The starting design was a helical minibinder of 65 residues, and its target was a bacterial STAS/SEC14 domain-containing protein.

Target sequence: MAEARKMNYEMWFDEKNGVLYVKTLAMLERADVEDIIPEVAEMLAGKEHRYILGDLAQNPSGLLTKDARTAFKENAENLQVDKIAIIGANPSIRMIAKIALTIMGKSDIAKFFKTEEEALVWLKGAK

Starting design: SEFRKAYIDFLEKLLDKLQELPMIRVKLAEKGRDNKELRKQERKVLRDIADIFRNWRKIKRRFSQ

In silico complex, binder last:
């Protein structure tokens, strides 16, 4: 698979906090999702706590193409994630993201925060 | 469940239309808020959203009977 022809997201595991960061830089397309899902699975493999911090601040749209949403729905059932924290979403984008999370069946494990610090506290806290 | 499947279908249609608005509004900021073609597109998207909610209310009503 060709590595990203354009970078609509960045992803890295932060060893200090034990959290997988996914930062969106532009609208995510189907090809991005098809890359993201196996990358997430690989980077979280073997982790005791499978935590994701999604950062939407540099993507003012915070949007997914229709085909990207379909790819998430098709593949989200098999993705093992314990908690998802989301930061950087303005109110309009938060509403859109909540709808998308509901469609993907992940709304129960996701929360929105104003700051990275608050998100990290929740991710690493009990519950 | 049949209700949950209907609800997800509604949300997918709603999300599809909701995401069109930011793109149109960015173009309006770039080309001028008086752009008639972009305003026409915006009004159509808003009407489509209203239709999606109207249709969902009909479907939801059927499940509550």

An interface score from modelled structures underlies every effect described here, so structures and outcomes alike were computed rather than measured.

The binder lay against the target along its first helix. Its Ile8, Leu11, Leu15 and Leu18 covered a largely nonpolar helical surface formed by the target's Met95, Ile96, Ile99, Ala100, Thr102 and Ile103. Alongside, binder Glu12 and Asp16 formed salt bridges with target Lys73 and Arg69, respectively. Binder Gln19 reached a target loop and hydrogen-bonded to the backbone of its Leu64.

## Variant 1: L11E and L15W

L11E with L15W was predicted to bind far more loosely than the starting design. Binder Leu11 had rested on target Ile99, Thr102 and Ile103, and Leu15 against Arg69, Ile96, Ile99, Ala100 and Ile103. The variant could not be placed reliably. A charge and a bulky ring probably suited this nonpolar surface poorly.

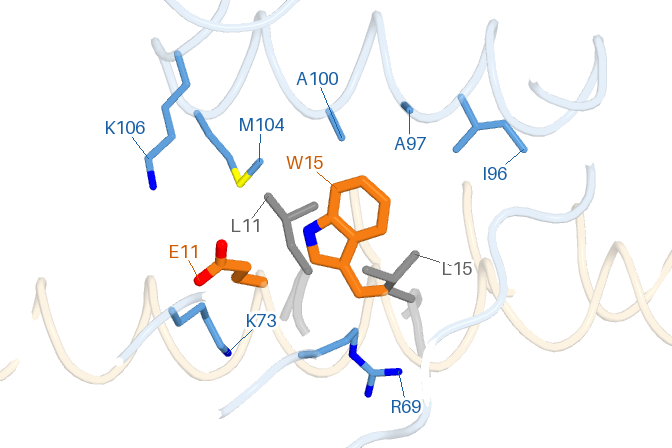
L15W and L11E near target Arg69, Ile96 and Ala100, with old side chains in gray, new ones in orange and target residues in blue. Here and below, any dashes link polar atoms that lie close in one sampled model; the description keeps to bonds found in a majority of the models.

## Variant 2: E20L and M23Q

The variant with E20L and M23Q was a stronger predicted binder than the starting design. Binder position 20 made no lasting contact before or after. Met23 had only grazed target Met27, whereas Gln23 settled against Ser61, plausibly a good neighbor for a polar amide. Binder Asp16 also gained a salt bridge to target Lys66. Both changes were kept, though their contributions could not be separated.

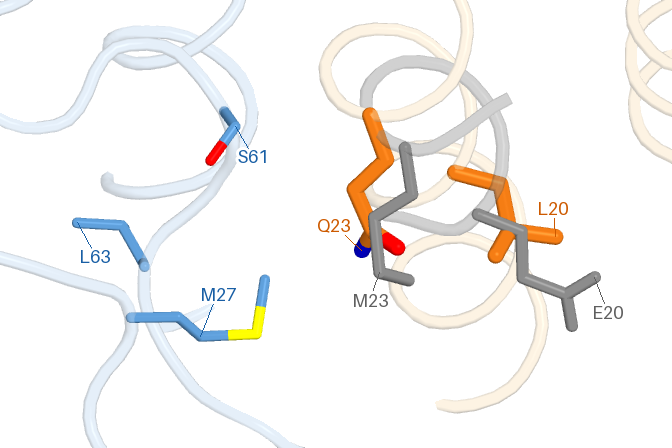
M23Q and E20L with target Met27, Ser61 and Leu63.

## Variant 3: R4H and L15F

The predicted effect of R4H and L15F on binding was detrimental relative to the best design so far. His4 lost the faint contact of Arg4 with target Thr102. Phe15 reached target Leu64 but left Ile103, as did binder Ile8, and the bridge to target Lys66 disappeared. The larger ring may have shifted the helix.

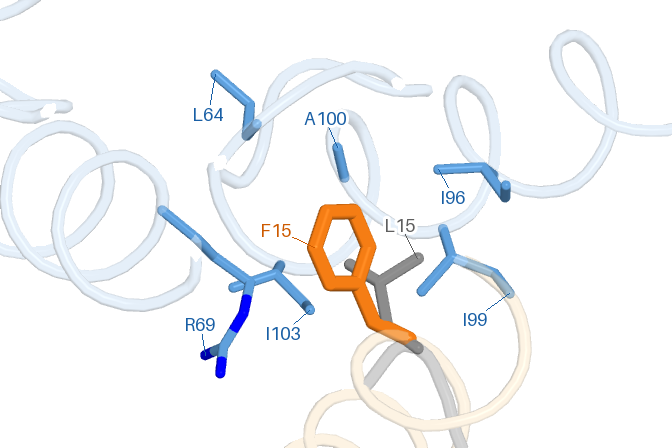
L15F among target Leu64, Arg69, Ile96 and Ile103.

## Variant 4: L15A and D16K

With L15A and D16K in place, the binder was predicted to fall far below the best design so far. Ala15 no longer reached target Ile96, Ala100 or Ile103. Lys16 gave up the bridges to target Lys66 and Arg69, and binder Glu12 lost its bridge to Lys73. Both the reduced packing and the meeting of positive charges probably hurt.

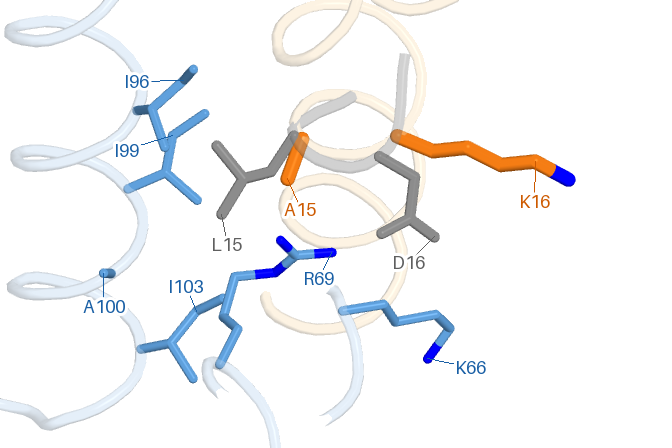
L15A and D16K near target Lys66, Arg69 and Ile96.

## Variant 5: Y7Q and L11R

Y7Q with L11R was expected to bind much more loosely than the best design so far. Gln7 lost the light touch of Tyr7 on target Thr102. Arg11 kept only target Ile103, from which binder Ile8 and Leu15 both withdrew. A long, charged side chain seemed a poor substitute for leucine on this patch.

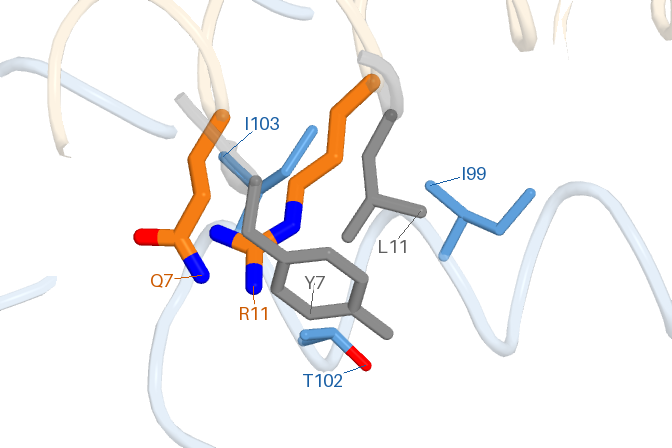
L11R and Y7Q with target Ile99, Thr102 and Ile103.

## Variant 6: L11R and P22L

Combining L11R with P22L gave a far weaker predicted binder than the best design so far. Binder Pro22 had nestled against target Ser61, Ile93 and Ile96, but no dependable arrangement emerged for the variant. Arginine again replaced a nonpolar contact at position 11, so the effect of Leu22 remained unclear.

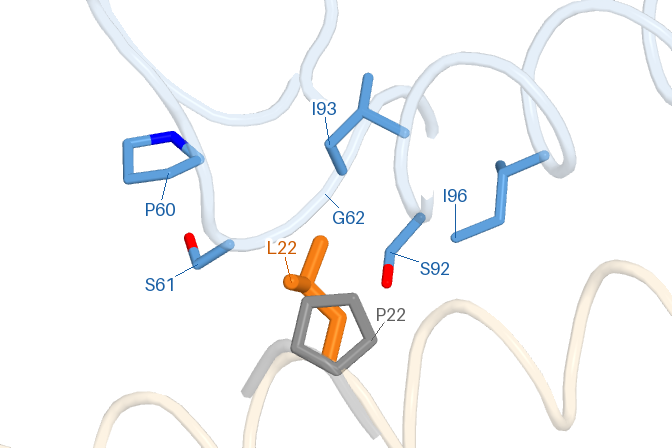
P22L, laid onto the earlier design's pose, near target Ser61, Ile93 and Ile96.

## Variant 7: L11H and V26I

The computed effect of L11H and V26I on binding was strongly detrimental. His11 touched the same target residues as leucine, and Ile26 leaned more fully on target Ser61 than valine had, although binder Ile8 left target Ile103. These contacts hardly explained so large a drop. Perhaps a polar ring covered the nonpolar patch less favorably.

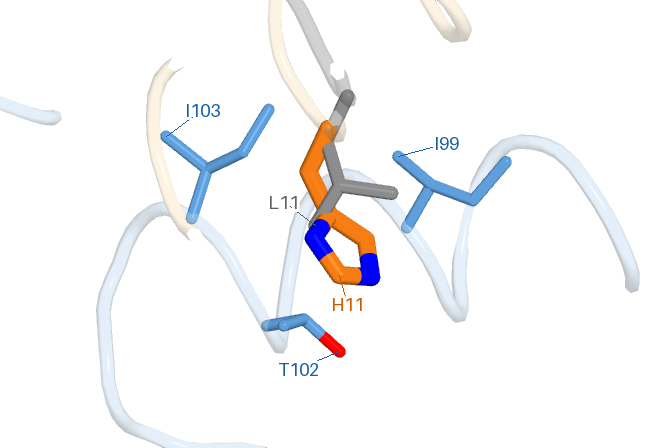
L11H against target Ile99, Thr102 and Ile103.

## Variant 8: L18F and Q23R

With L18F and Q23R, the modelled binder badly underperformed the best design so far. Phe18 extended the leucine's contact with target Met95 to Ile96 and Ile99. Arg23, however, moved from target Ser61 to Met27, and binder Gln19 lost a hydrogen bond to the target's Leu63 backbone. The disturbance at the loop may have outweighed the added packing.

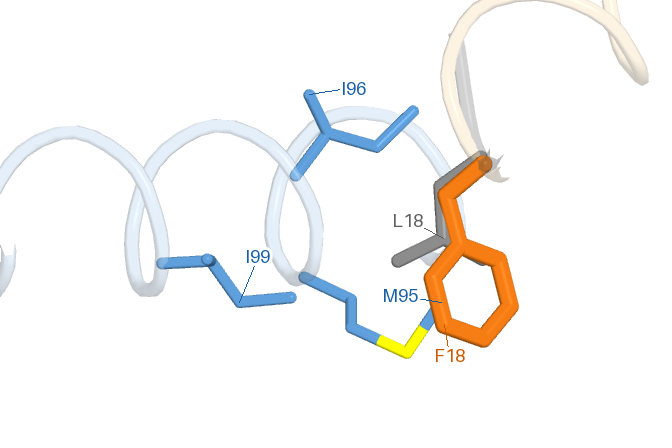
L18F beside target Met95, Ile96 and Ile99.

## Variant 9: L11K and E12W

L11K with E12W was predicted to bind far more loosely than the best design so far. Binder Glu12 had bridged target Arg69 and Lys73, which tryptophan cannot do, and lysine brought charge to the nonpolar site of Leu11. The variant found no well-defined position on the target.

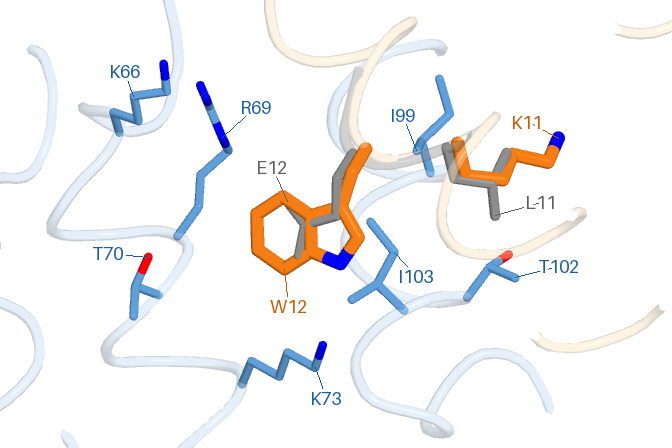
E12W and L11K near target Arg69, Lys73, Ile99 and Ile103.

## Variant 10: E12V and Q23Y

The variant carrying E12V and Q23Y was a much weaker predicted binder than the best design so far. Val12 still touched target Ile103 but could form neither salt bridge. Tyr23 lost hold of target Ser61, and the bond from binder Gln19 to target Leu63 vanished. Polar losses in both regions probably contributed.

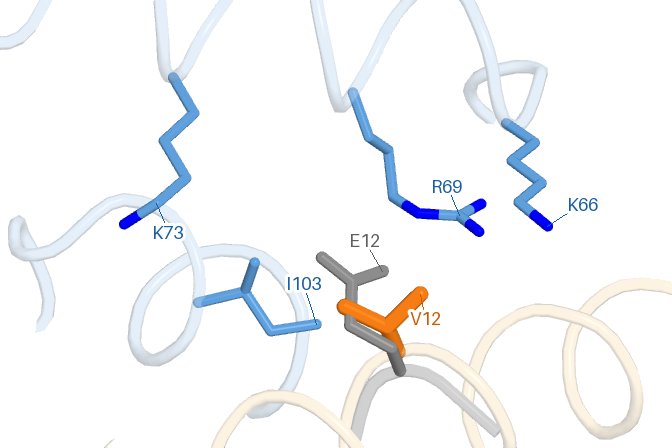
E12V with target Lys66, Arg69, Lys73 and Ile103.

## Variant 11: L15I and I59T

The predicted effect of L15I and I59T on binding was favorable, and both were carried forward. Ile15 retained target Arg69, Ile96, Ile99 and Ala100 while releasing Ile103. Position 59, on the binder's second helix, stayed clear of the target. The contacts offered no obvious explanation, although isoleucine branches nearer the backbone and may have fitted more snugly.

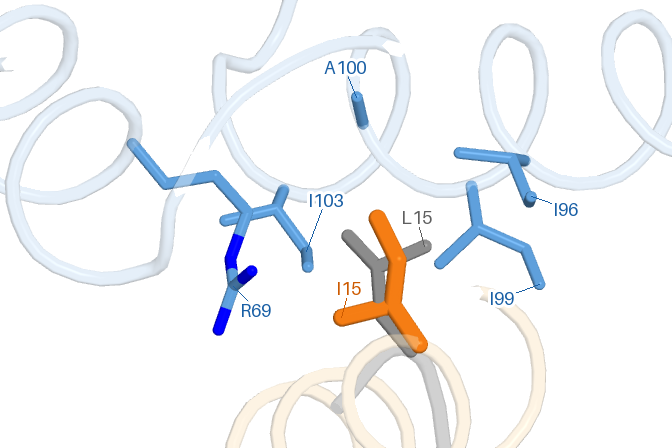
L15I among target Arg69, Ile96, Ile99, Ala100 and Ile103.

## Variant 12: I15L and E37D

With I15L and E37D in place, the binder was predicted to underperform the best design so far. The restored leucine touched the same target residues as isoleucine, and position 37 on the second helix had no steady partner in either form. The result hinted at a shape preference at position 15 that the contacts did not reveal.

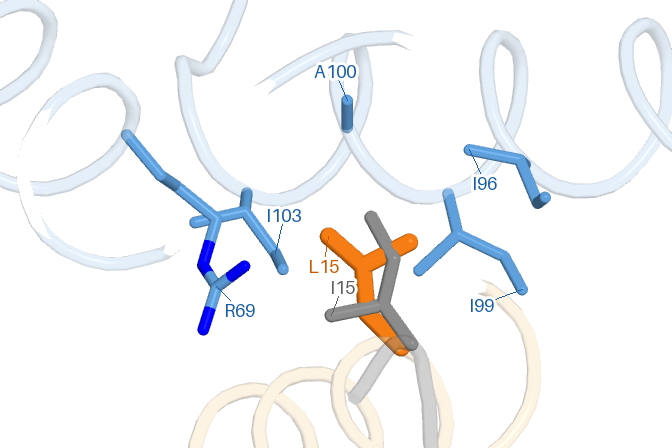
I15L among target Arg69, Ile96, Ile99 and Ala100.

## Variant 13: E12G and R25F

E12G with R25F was expected to bind far more loosely than the best design so far, and its placement was uncertain. Binder Arg25 had merely brushed target Ser92, whereas Glu12 had bridged Arg69 and Lys73. Glycine removes that charge and tends to destabilize helices, making it the likelier cause.

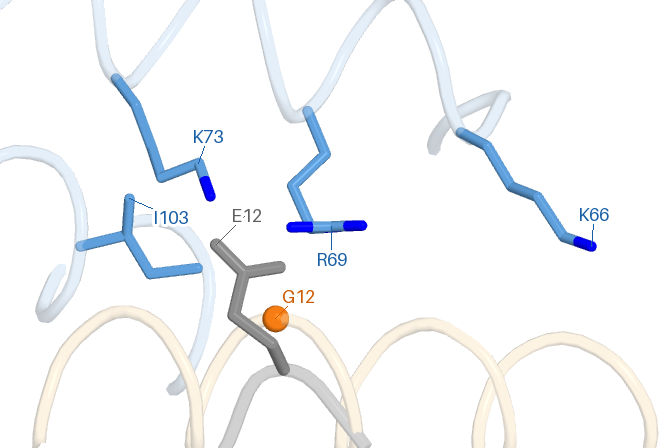
E12G near target Arg69, Lys73 and Ile103.

## Variant 14: I15L and Q23M

Together, I15L and Q23M made a weaker predicted binder than the best design so far. Leu15 regained target Ile103, and Met23 lay against target Ser61 as glutamine had, so lost contacts were not the explanation. This second setback with leucine supported a preference for isoleucine, again without isolating it.

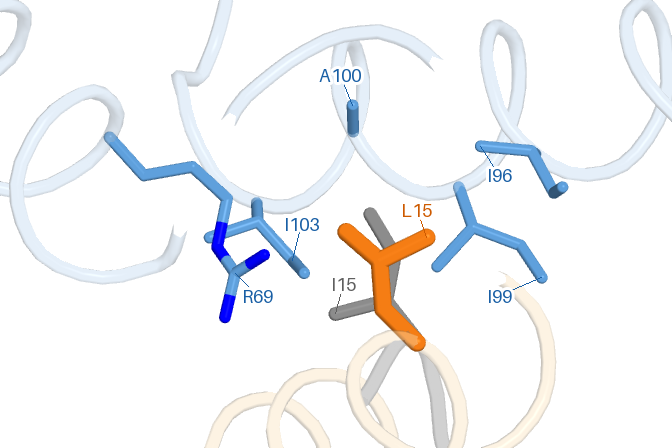
I15L with target Ile96, Ile99, Ala100 and Ile103.

## Variant 15: L18I and Q23R

The modelled effect of L18I and Q23R on binding was unfavorable. Ile18 added target Ile96 to its contact with Met95. As in variant 8, Arg23 traded target Ser61 for Met27, and binder Gln19 lost its bond to the Leu63 backbone. The repetition suggested that arginine unsettled the contacts with this loop.

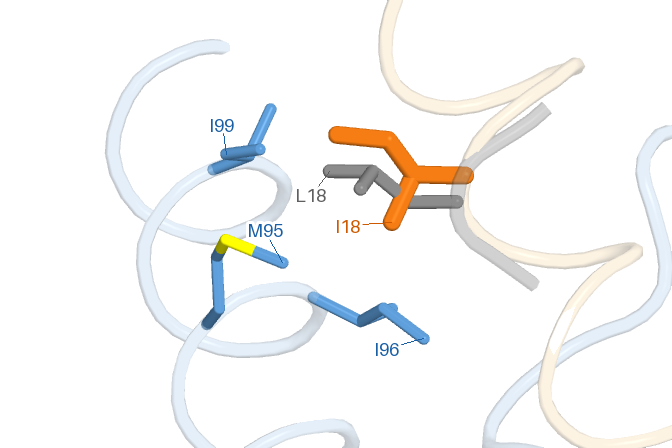
L18I beside target Met95, Ile96 and Ile99.

## Variant 16: L11I and P22E

With L11I and P22E, the binder was predicted to trail the best design so far by a wide margin. Ile11 kept the leucine's partners. Glu22 stayed on target Ser61 but exchanged Ile96 for a hydrogen bond to Ser92. The contacts left the drop unexplained, though a partly buried charge or a poorer fit at position 11 could have been responsible.

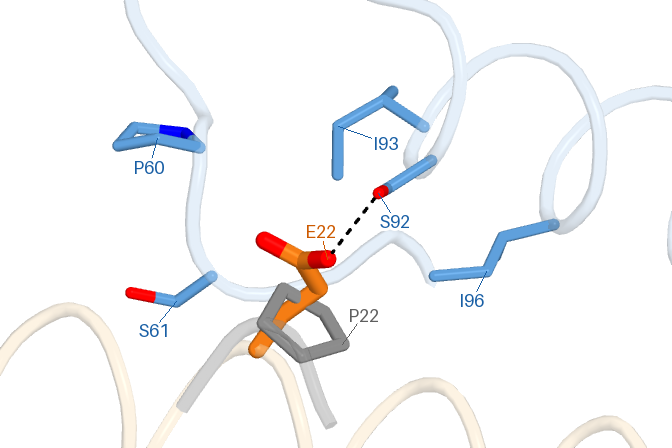
P22E near target Ser61, Ser92 and Ile96.

## Variant 17: L11A and I15E

L11A with I15E was predicted to bind much more loosely than the best design so far, and no trustworthy complex resulted. Alanine shortened the side chain covering target Ile99, Thr102 and Ile103, while glutamate put a charge where isoleucine had met Ile96 and Ala100. The nearby target Arg69 apparently could not compensate.

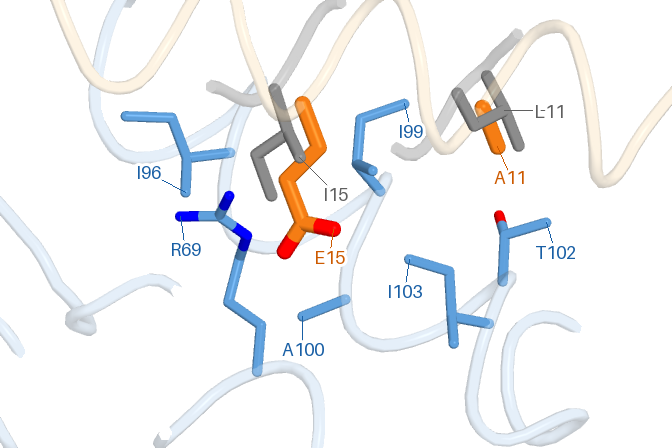
I15E and L11A near target Arg69, Ile96, Ile99 and Ile103.

## Variant 18: P22N and E37D

The variant with P22N and E37D was a stronger predicted binder than the best design so far, and both changes were kept. Pro22 had rested on target Ser61 and Ile96. Asn22 left Ile96 but hydrogen-bonded to the backbone of target Pro60 and Ser61, using an amide well suited to an exposed loop. Asp37 made no lasting contact, so Asn22 was the more plausible source of the gain.

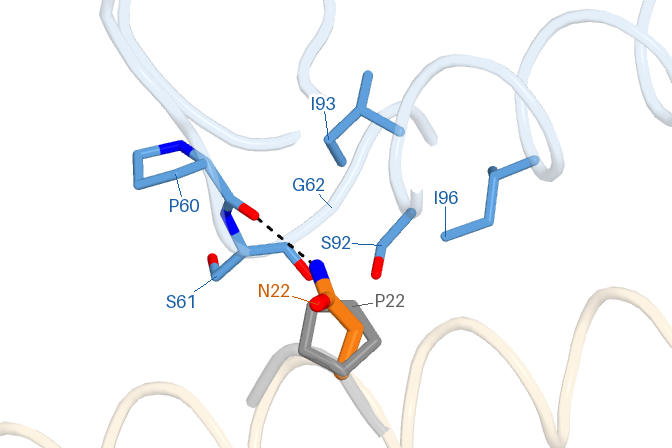
P22N beside target Pro60, Ser61 and Ile96.

## Variant 19: Q19W and N22L

The predicted effect of Q19W and N22L on binding was severely detrimental. Trp19 lay on target Met27 and Leu63, and Leu22 on Leu63 and Ile96, but the amides' hydrogen bonds to the loop backbone were gone. Binder Gln23 and Val26 also left target Ser61. Nonpolar packing seemed unable to replace those bonds.

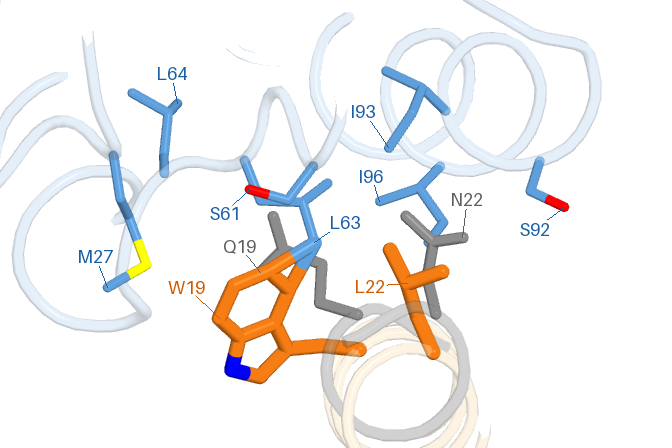
Q19W and N22L near target Met27, Ser61, Leu63, Leu64 and Ile96.

## What the predictions favor

The best design overall was variant 18, which carried L15I, E20L, P22N, M23Q, E37D and I59T. It had a confidently modelled interface and was predicted to bind far better than the starting design.

Final design: SEFRKAYIDFLEKLIDKLQLLNQIRVKLAEKGRDNKDLRKQERKVLRDIADIFRNWRKTKRRFSQ

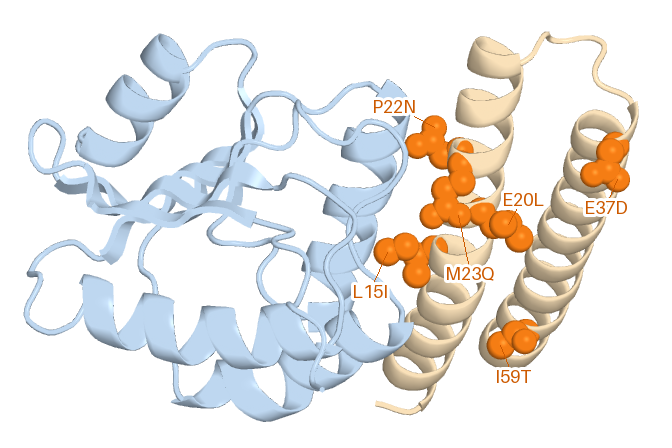
The whole final complex, with the target in pale blue, the binder in pale orange and side chains that differ from the start as orange spheres.

Because changes came in pairs, preferences at single positions remained inferences. Over the target's nonpolar helix, from Met95 to Ile103, the predictions favored medium-sized aliphatic side chains: binder Leu11, Ile15 and Leu18, flanked by Ile8 and Leu14. Every variant that replaced Leu11 fared much worse, even with isoleucine. At position 15, isoleucine appeared preferable to leucine, while variants with alanine, glutamate or an aromatic ring lost ground.

Opposite the target's Arg69 and Lys73, the predictions favored acidic side chains, binder Glu12 and Asp16. Along the target loop from Pro60 to Leu64 they favored neutral amides, with binder Gln19 and Asn22 bonding to the backbone and Gln23 resting on Ser61. They argued against placing charge on the nonpolar surface, removing or reversing the acidic charges, and swapping the amides for charged or bulky nonpolar side chains, even where that added contacts.